Scientist: The target is the Helicobacter glycosyltransferase 2-like domain-containing protein: MNPFFYIIVPIYNVQTYLHQCLDSLINQTYTHFKAILINDGSTDLSGQIAQEYCDKDSRFTKLNIASSGFCVVS

The starting antibody Fv, numbered sequentially along each chain: VH: EVQLLESGGDLIQPGGSLRLSCAASGVTVSKVGMSWVRQAPGKGLEWVSIIYNKGKTYYADSVKGRFTISRDNSKNTLYLQMHSLRAEDTAVYYCARNTFRNAMDVWGKGTTVTVSS VL: DIVMTQSPSFLSASVGDRVTITCRASQGITYILAWYQQKPGKAPKLLIQAASSLQSGVPSRFSGSGSGTEFTLTISSLQPEDFATYYCQQTYVTPYTFGQGTKVEIK

This is the structural model for those sequences.
């Protein structure tokens, strides 16, 4: 049985790290996951970057909320 | 081996419409990002549009509202529907496969669109 | 839109020369930059992506460096087949804009 993981990625004003963070998730050897990208009211390009990742890889889904957040790799 | 072949370029009058096609082999167009890039005579490259594997589309401001990128997955073919053509749309149009980082690692040989009265 | 500015727009060089082309972004794009080579009448060819990652089949005399807003393409020893126009492109966010090009000609 191959367990399936949900990964929560909080995002707030992290445009300078976001490509690297999301690329590391895509390139993991374990591929049975879905990442939920929570855009916490970013005012920089973070929201656009997150959306474009969701558009190119079906393992990503974006939510927009108003609170603080960080990119988390698991 | 991945191959892309554009067709449908023509001479057309300003205000006209034209649909470009890009037949793909060796890649499934619905599984990757695909782009159109154009080059006016004697000028540099201009990115035109992308369609992502999930179907979301983006456009350069110069073509937004006039051009539509699409695909037919059963024919493994990418399209660019162009409306309200202008002289500045005169170019060689390339289709390209996007890498994971959205660079373009496979290009067609291009099809020429000339908009002239 | 992120504006990409190449310098120089034109350069003349001899076989064996070290050639450096600079690309500047109007805002930070981290490392998400590609370099292309285009010969007259041909489609562009991807040389480098992610600022420094050399594509398969591209000669090792090509290298890329930089991050943030300043990037360089270097050809360590120019060969006859390297006379071409070179373009940078940011793919950090749409629209994925190109630089205006740098034409490298034989001296």

Every structure and effect on binding here is predicted, not measured.

Are tryptophan in place of VL Gln27 and asparagine in place of VL Thr30 likely to hurt the interaction?

Colleague: Yes, they likely hurt it. In CDR-L1, Gln27 grazes target Leu45 and Thr30 rests on target Thr16. The mutant cannot be placed reliably, so the cause is unclear.

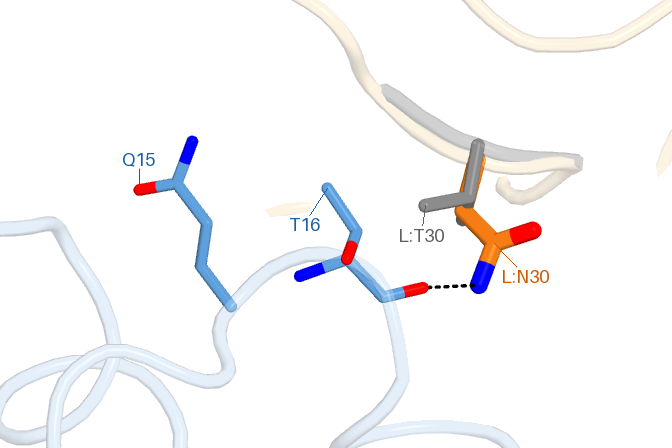
Asparagine in place of VL Thr30 near target Gln15 and Thr16, with the old side chain gray, the new orange and target residues blue. In every panel, a dashed line is a polar contact in that particular model; the discussion ignores those that don't recur across predictions.

Scientist: Is the interaction likely to be reinforced by lysine in place of both VH Asn53 and VL Ile32?

Colleague: Yes, likely reinforced; this becomes the parent. VL Lys32 keeps isoleucine's packing on target His19, hydrogen-bonds to target Tyr53 and forms a salt bridge with target Asp23, which VH Arg101 releases. That may outweigh the like charge of target Lys56 nearby. VH Lys53 only brushes the target, where asparagine packed against Lys56.

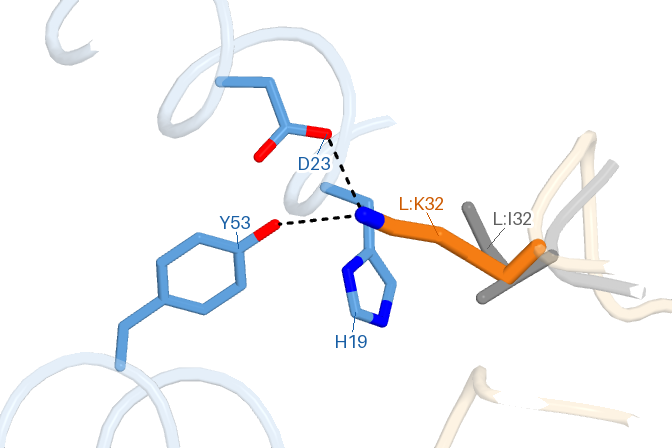
Lysine in place of VL Ile32, with target His19, Asp23 and Tyr53.

Scientist: Do tyrosine in place of VH Phe100, isoleucine in place of VL Tyr92 and serine in place of VL Thr94 improve binding?

Colleague: No, a predicted regression, with no dependable pose. In the parent, Phe100 lies against target Ile26, Lys56 and Asp57, Tyr92 covers target His19, Leu45 and Ile49, and Thr94 hydrogen-bonds to target Gln48 and Glu52. Disturbing any could be responsible.

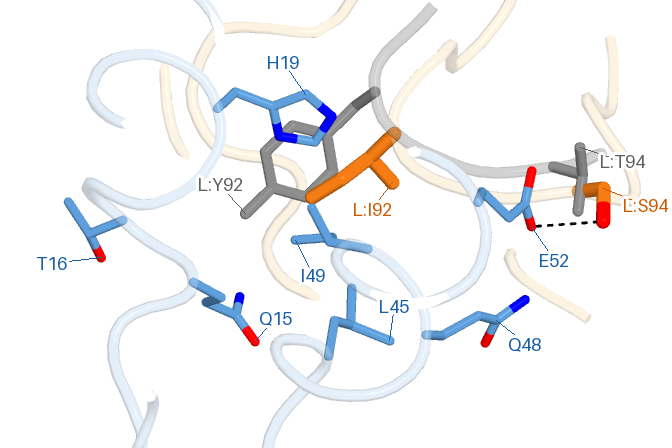
Isoleucine in place of VL Tyr92 and serine in place of VL Thr94, with target His19, Leu45, Gln48 and Glu52.

Scientist: Give me a call on tyrosine in place of VH Lys56, arginine in place of VH Tyr58 and aspartate in place of VH Phe100.

Colleague: Cut; predicted binding worsens, and the pose is uncertain. The parent's Lys56 and Tyr58 both meet target Asp55. Aspartate may also be a poor substitute for a ring lying between greasy Ile26 and acidic Asp57 on the target.

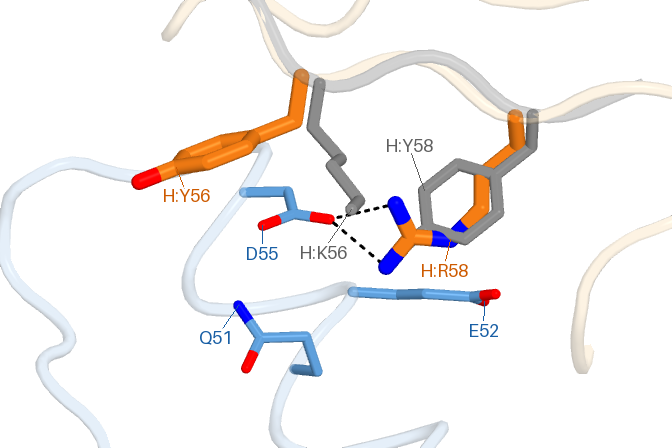
Arginine in place of VH Tyr58 and tyrosine in place of VH Lys56, with target Glu52 and Asp55.

Scientist: Is threonine in place of VH Tyr58, alone, likely to hurt?

Colleague: Yes, likely a great deal. This CDR-H2 tyrosine packs on target Glu52 and hydrogen-bonds to target Asp55. Threonine probably cannot reach as far, but no trustworthy pose shows whether that is the cause.

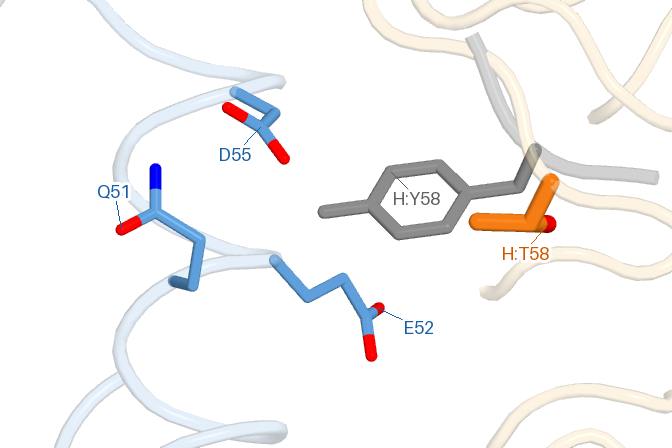
Threonine in place of VH Tyr58, with target Glu52 and Asp55.

Scientist: Would serine in place of VH Lys54 and phenylalanine in place of VL Tyr92 reinforce the interaction?

Colleague: Yes, likely reinforced, and both carry forward. Serine gives up lysine's hydrogen bond to the target Cys54 backbone and gains one to the Asp55 backbone. Phenylalanine loses the bond to the target Gln15 backbone but packs on Gln15, His19, Leu45 and Ile49, suggesting that the ring matters more than the hydroxyl on this partly hydrophobic patch.

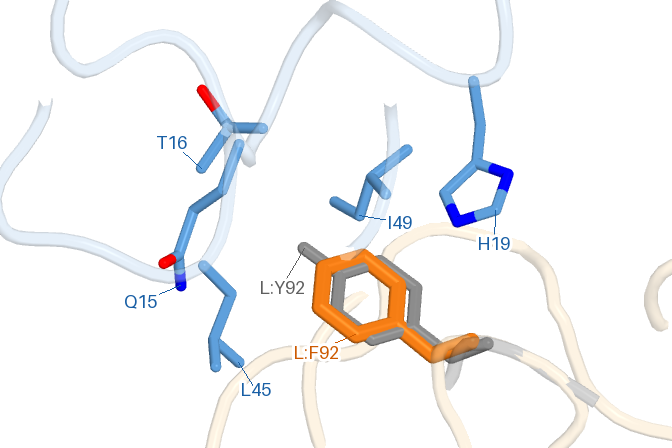
Phenylalanine in place of VL Tyr92, with target Gln15, His19, Leu45 and Ile49.

Scientist: Is lysine in place of each of VL Tyr31, Phe92 and Tyr96 an improvement?

Colleague: No, a large predicted regression, without a credible pose. Tyr31 hydrogen-bonds to target His19, Gln20 and Asp23, and Tyr96 to target Glu52. Flexible, charged chains presumably replace these rings poorly, especially at 92, beside target Leu45 and Ile49.

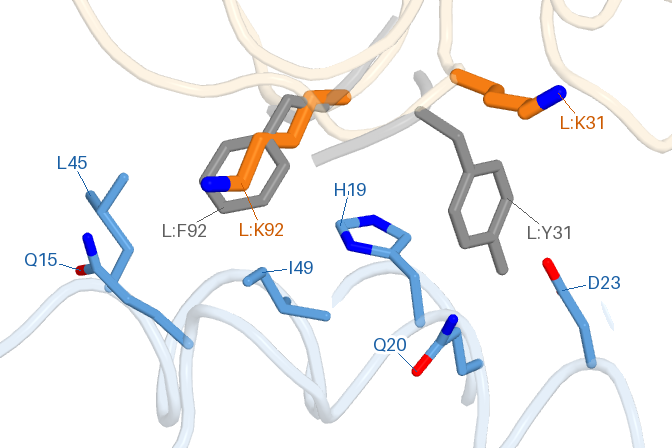
Lysine in place of VL Phe92 and Tyr31, with target His19, Gln20, Asp23 and Leu45.

Scientist: Glutamate in place of VH Ser54 and valine in place of VL Phe92: keep, cut or indifferent?

Colleague: Cut; predicted binding drops sharply, and the arrangement is unresolved. Glutamate could repel target Asp55, which serine bonds to, while valine may be too small to span the target surface from Gln15 to Ile49.

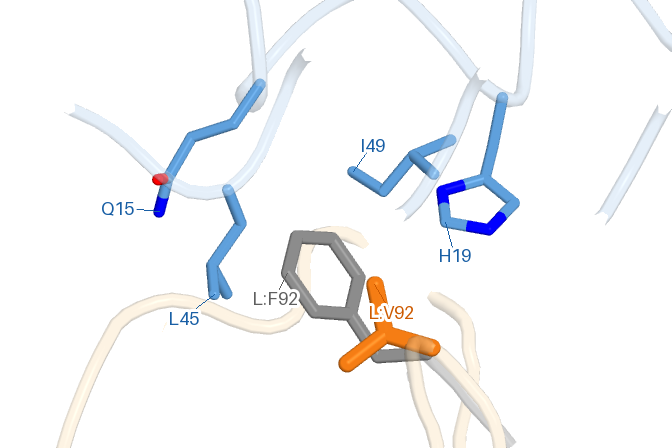
Valine in place of VL Phe92, with target Gln15, His19, Leu45 and Ile49.

Scientist: Could aspartate in place of VH Asn102 hurt the interaction?

Colleague: No, it is expected to help, and it joins the parent. This CDR-H3 asparagine hardly reaches target Lys56; aspartate, similar in size but negative, forms a salt bridge with it. That plausibly explains the gain, even though VL Tyr96 loses its hydrogen bond to target Glu52 here.

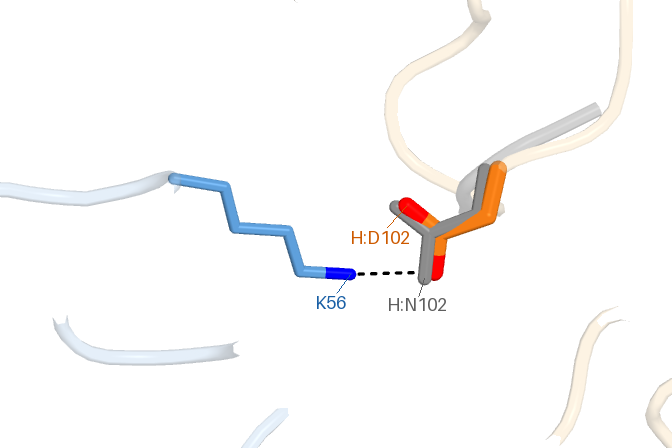
Aspartate in place of VH Asn102, with target Lys56.

Scientist: Are arginine in place of VH Tyr58 and serine in place of VL Val93 likely to reinforce it?

Colleague: No, likely badly undermined. Despite its complementary charge, arginine only skims target Glu52 and Asp55, losing tyrosine's packing and hydrogen bond. Serine gives up valine's packing on target Gln48, and VH Tyr52 comes off target Lys56.

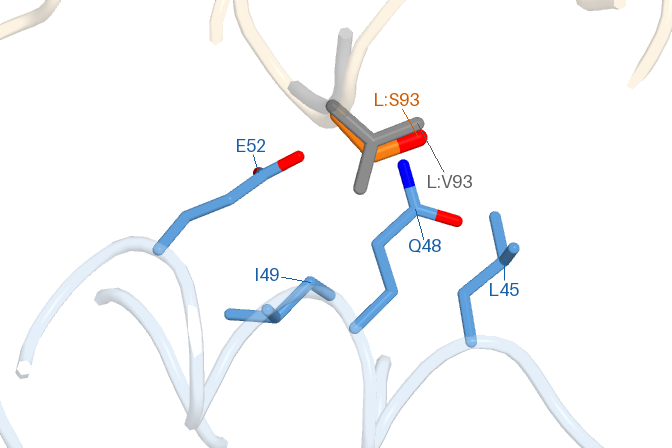
Serine in place of VL Val93, with target Leu45, Gln48, Ile49 and Glu52.

Scientist: Do proline in place of VH Tyr52 and tyrosine in place of VL Lys32 represent an improvement?

Colleague: No, a predicted regression. VH Tyr52 spreads over target Glu52, Asp55 and Lys56, whereas proline retains only Asp55. VL Tyr32 stays on target His19 and hydrogen-bonds to target Asp23, but neighbouring VL Tyr31 lets go of target Gln20. The lost packing may outweigh the gains.

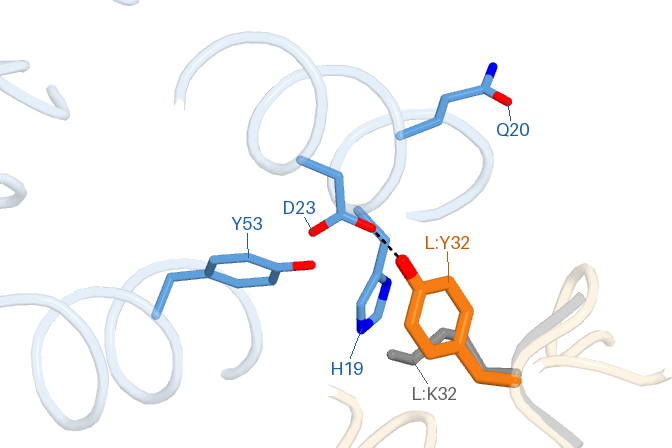
Tyrosine in place of VL Lys32, with target His19, Gln20 and Asp23.

Scientist: What is your call on proline in place of VH Tyr58, serine in place of VH Arg101 and serine in place of VL Thr94?

Colleague: Keep all three; predicted binding improves. Proline loses tyrosine's contacts, and position 101 makes no lasting contact before or after. VL Ser94 preserves threonine's hydrogen bonds to target Gln48 and Glu52. Meanwhile VH Tyr52 gains a hydrogen bond to target Glu52, and VH Lys53 and Ser54 form new ones to target Asp55. CDR-H2 may be settling differently, so Tyr58 is dispensable in this combination, though no single mutation can take the credit.

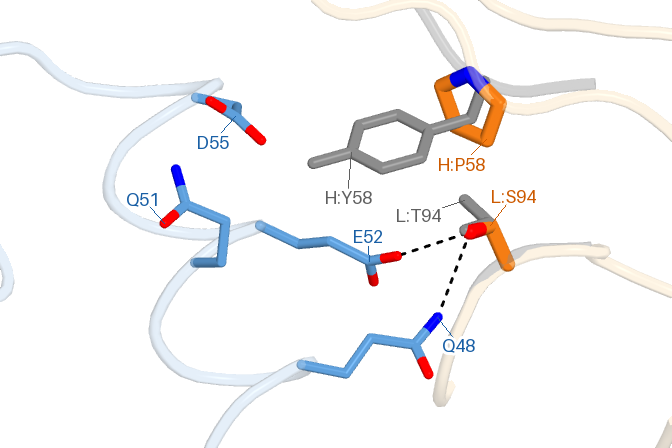
Serine in place of VL Thr94 and proline in place of VH Tyr58, with target Gln48, Glu52 and Asp55.

Scientist: Is arginine in place of VL Lys32 likely to hurt?

Colleague: No, the interaction probably stays about the same, so lysine remains. Both pack on target His19, and the parent's lysine no longer shows its bridge to target Asp23. Arginine sits near like-charged target Lys56; VL Tyr31 loses some contacts, while VL Val93 picks up target Leu45.

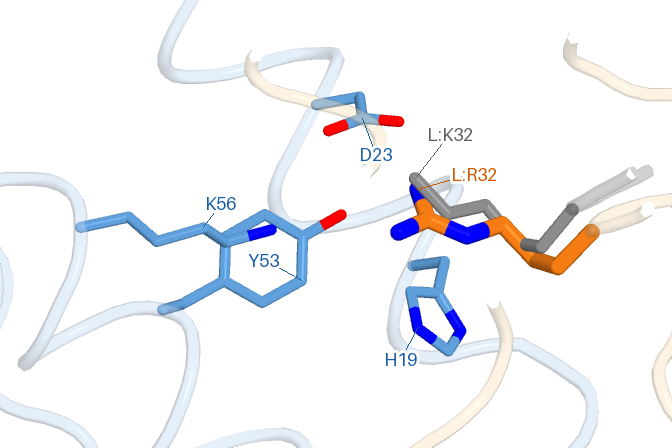
Arginine in place of VL Lys32, with target His19, Asp23 and Lys56.

Scientist: Would lysine in place of VH Ser54, asparagine in place of VH Asp102 and leucine in place of VL Lys32 reinforce the interaction?

Colleague: No, likely severely undermined. The salt bridge to target Lys56 disappears, as do the hydrogen bonds to target Asp55 from serine's side chain and the VH Lys53 backbone. Leucine still packs on target His19, so the VH reversions look the likelier cause.

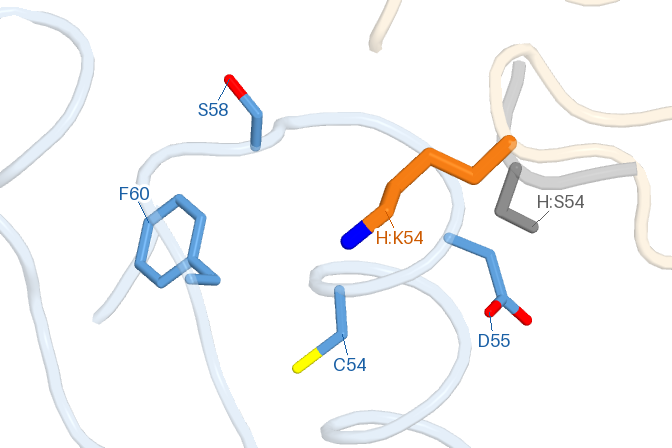
Lysine in place of VH Ser54, with target Cys54, Asp55 and Ser58.

Scientist: Does binding improve with proline in place of VL Phe92 and lysine in place of VL Tyr96?

Colleague: No, a steep predicted regression, with no convincing placement. Proline removes the ring and could distort CDR-L3, whose backbone bonds to target His19 here. Tyr96, again hydrogen-bonded to target Glu52 in the parent, is lost too.

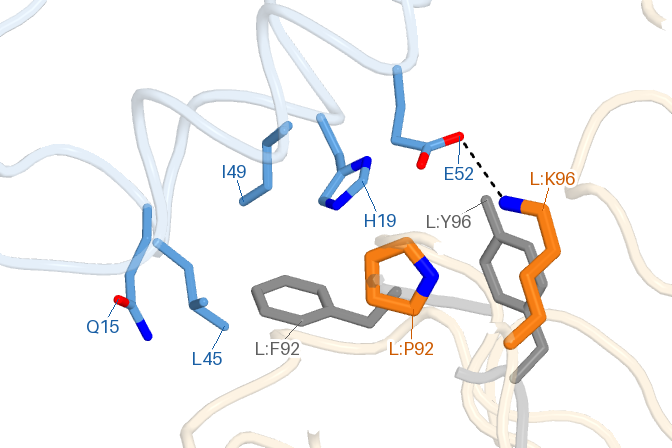
Proline in place of VL Phe92 and lysine in place of VL Tyr96, with target His19, Leu45 and Glu52.

Scientist: Keep or cut histidine in place of VL Thr30, tyrosine in place of VL Lys32 and leucine in place of VL Phe92?

Colleague: Cut; predicted binding is far weaker, and no pose is reliable. The parent's contacts with target Thr16 and His19 are at stake. Leucine is hydrophobic but may not reproduce phenylalanine's flat face, although the accompanying mutations cloud that inference.

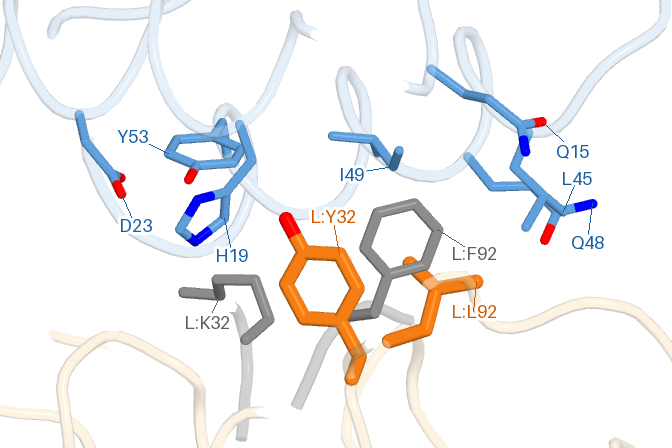
Leucine in place of VL Phe92 and tyrosine in place of VL Lys32, with target His19, Asp23, Leu45 and Ile49.

Scientist: Is isoleucine in place of VL Val93 likely to hurt?

Colleague: Yes, it likely does. It keeps valine's packing on target Gln48 and adds target Leu45, so the contacts do not explain the decline.

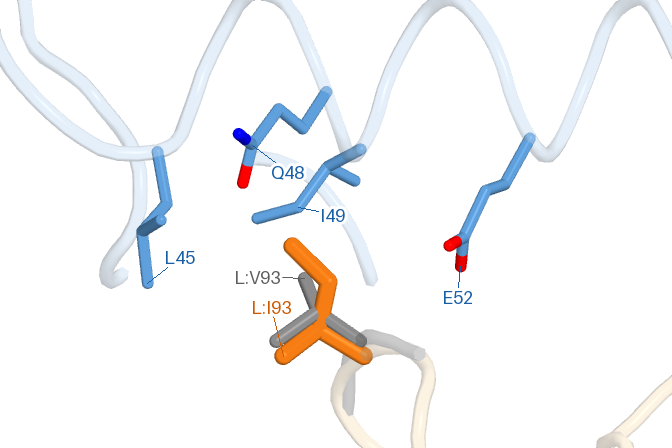
Isoleucine in place of VL Val93, with target Leu45 and Gln48.

Scientist: Which design comes out best overall?

Colleague: The parent carrying VH Lys53, Ser54, Pro58, Ser101 and Asp102, with VL Lys32, Phe92 and Ser94: VH: EVQLLESGGDLIQPGGSLRLSCAASGVTVSKVGMSWVRQAPGKGLEWVSIIYKSGKTPYADSVKGRFTISRDNSKNTLYLQMHSLRAEDTAVYYCARNTFSDAMDVWGKGTTVTVSS VL: DIVMTQSPSFLSASVGDRVTITCRASQGITYKLAWYQQKPGKAPKLLIQAASSLQSGVPSRFSGSGSGTEFTLTISSLQPEDFATYYCQQTFVSPYTFGQGTKVEIK

Its predicted binding is far better than the starting design's, with moderate confidence in the interface.

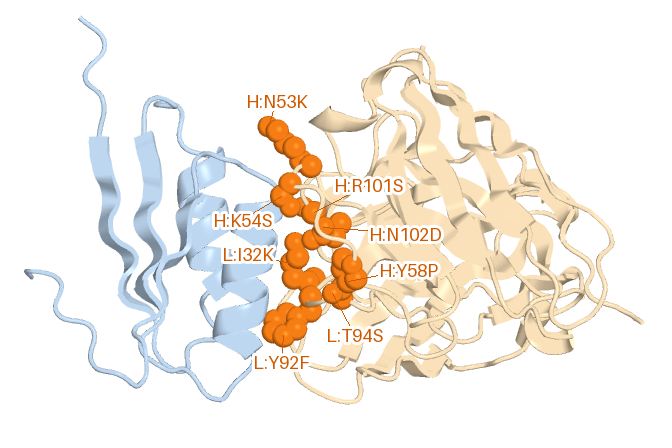
The whole final complex, target pale blue and binder pale orange, with side chains that differ from the start as orange spheres.

Scientist: What does this target want from a binder?

Colleague: The predictions favor an aromatic ring at VL 92 over target His19, Leu45 and Ile49, and an acid at VH 102 facing target Lys56. They favor small hydroxyl side chains at VH 54, for target Asp55, and VL 94, for target Gln48 and Glu52. Lysine or arginine suits VL 32, and valine VL 93. The rings of VH Tyr52, VH Phe100, VL Tyr31 and VL Tyr96 carry much of the remaining contact.

They disfavor non-aromatic residues at VL 92 and long charged ones at VH 54, though those appear only alongside other mutations. At VH 58, avoid threonine and probably arginine; proline is favored only in combination. An added contact alone does not guarantee better predicted binding.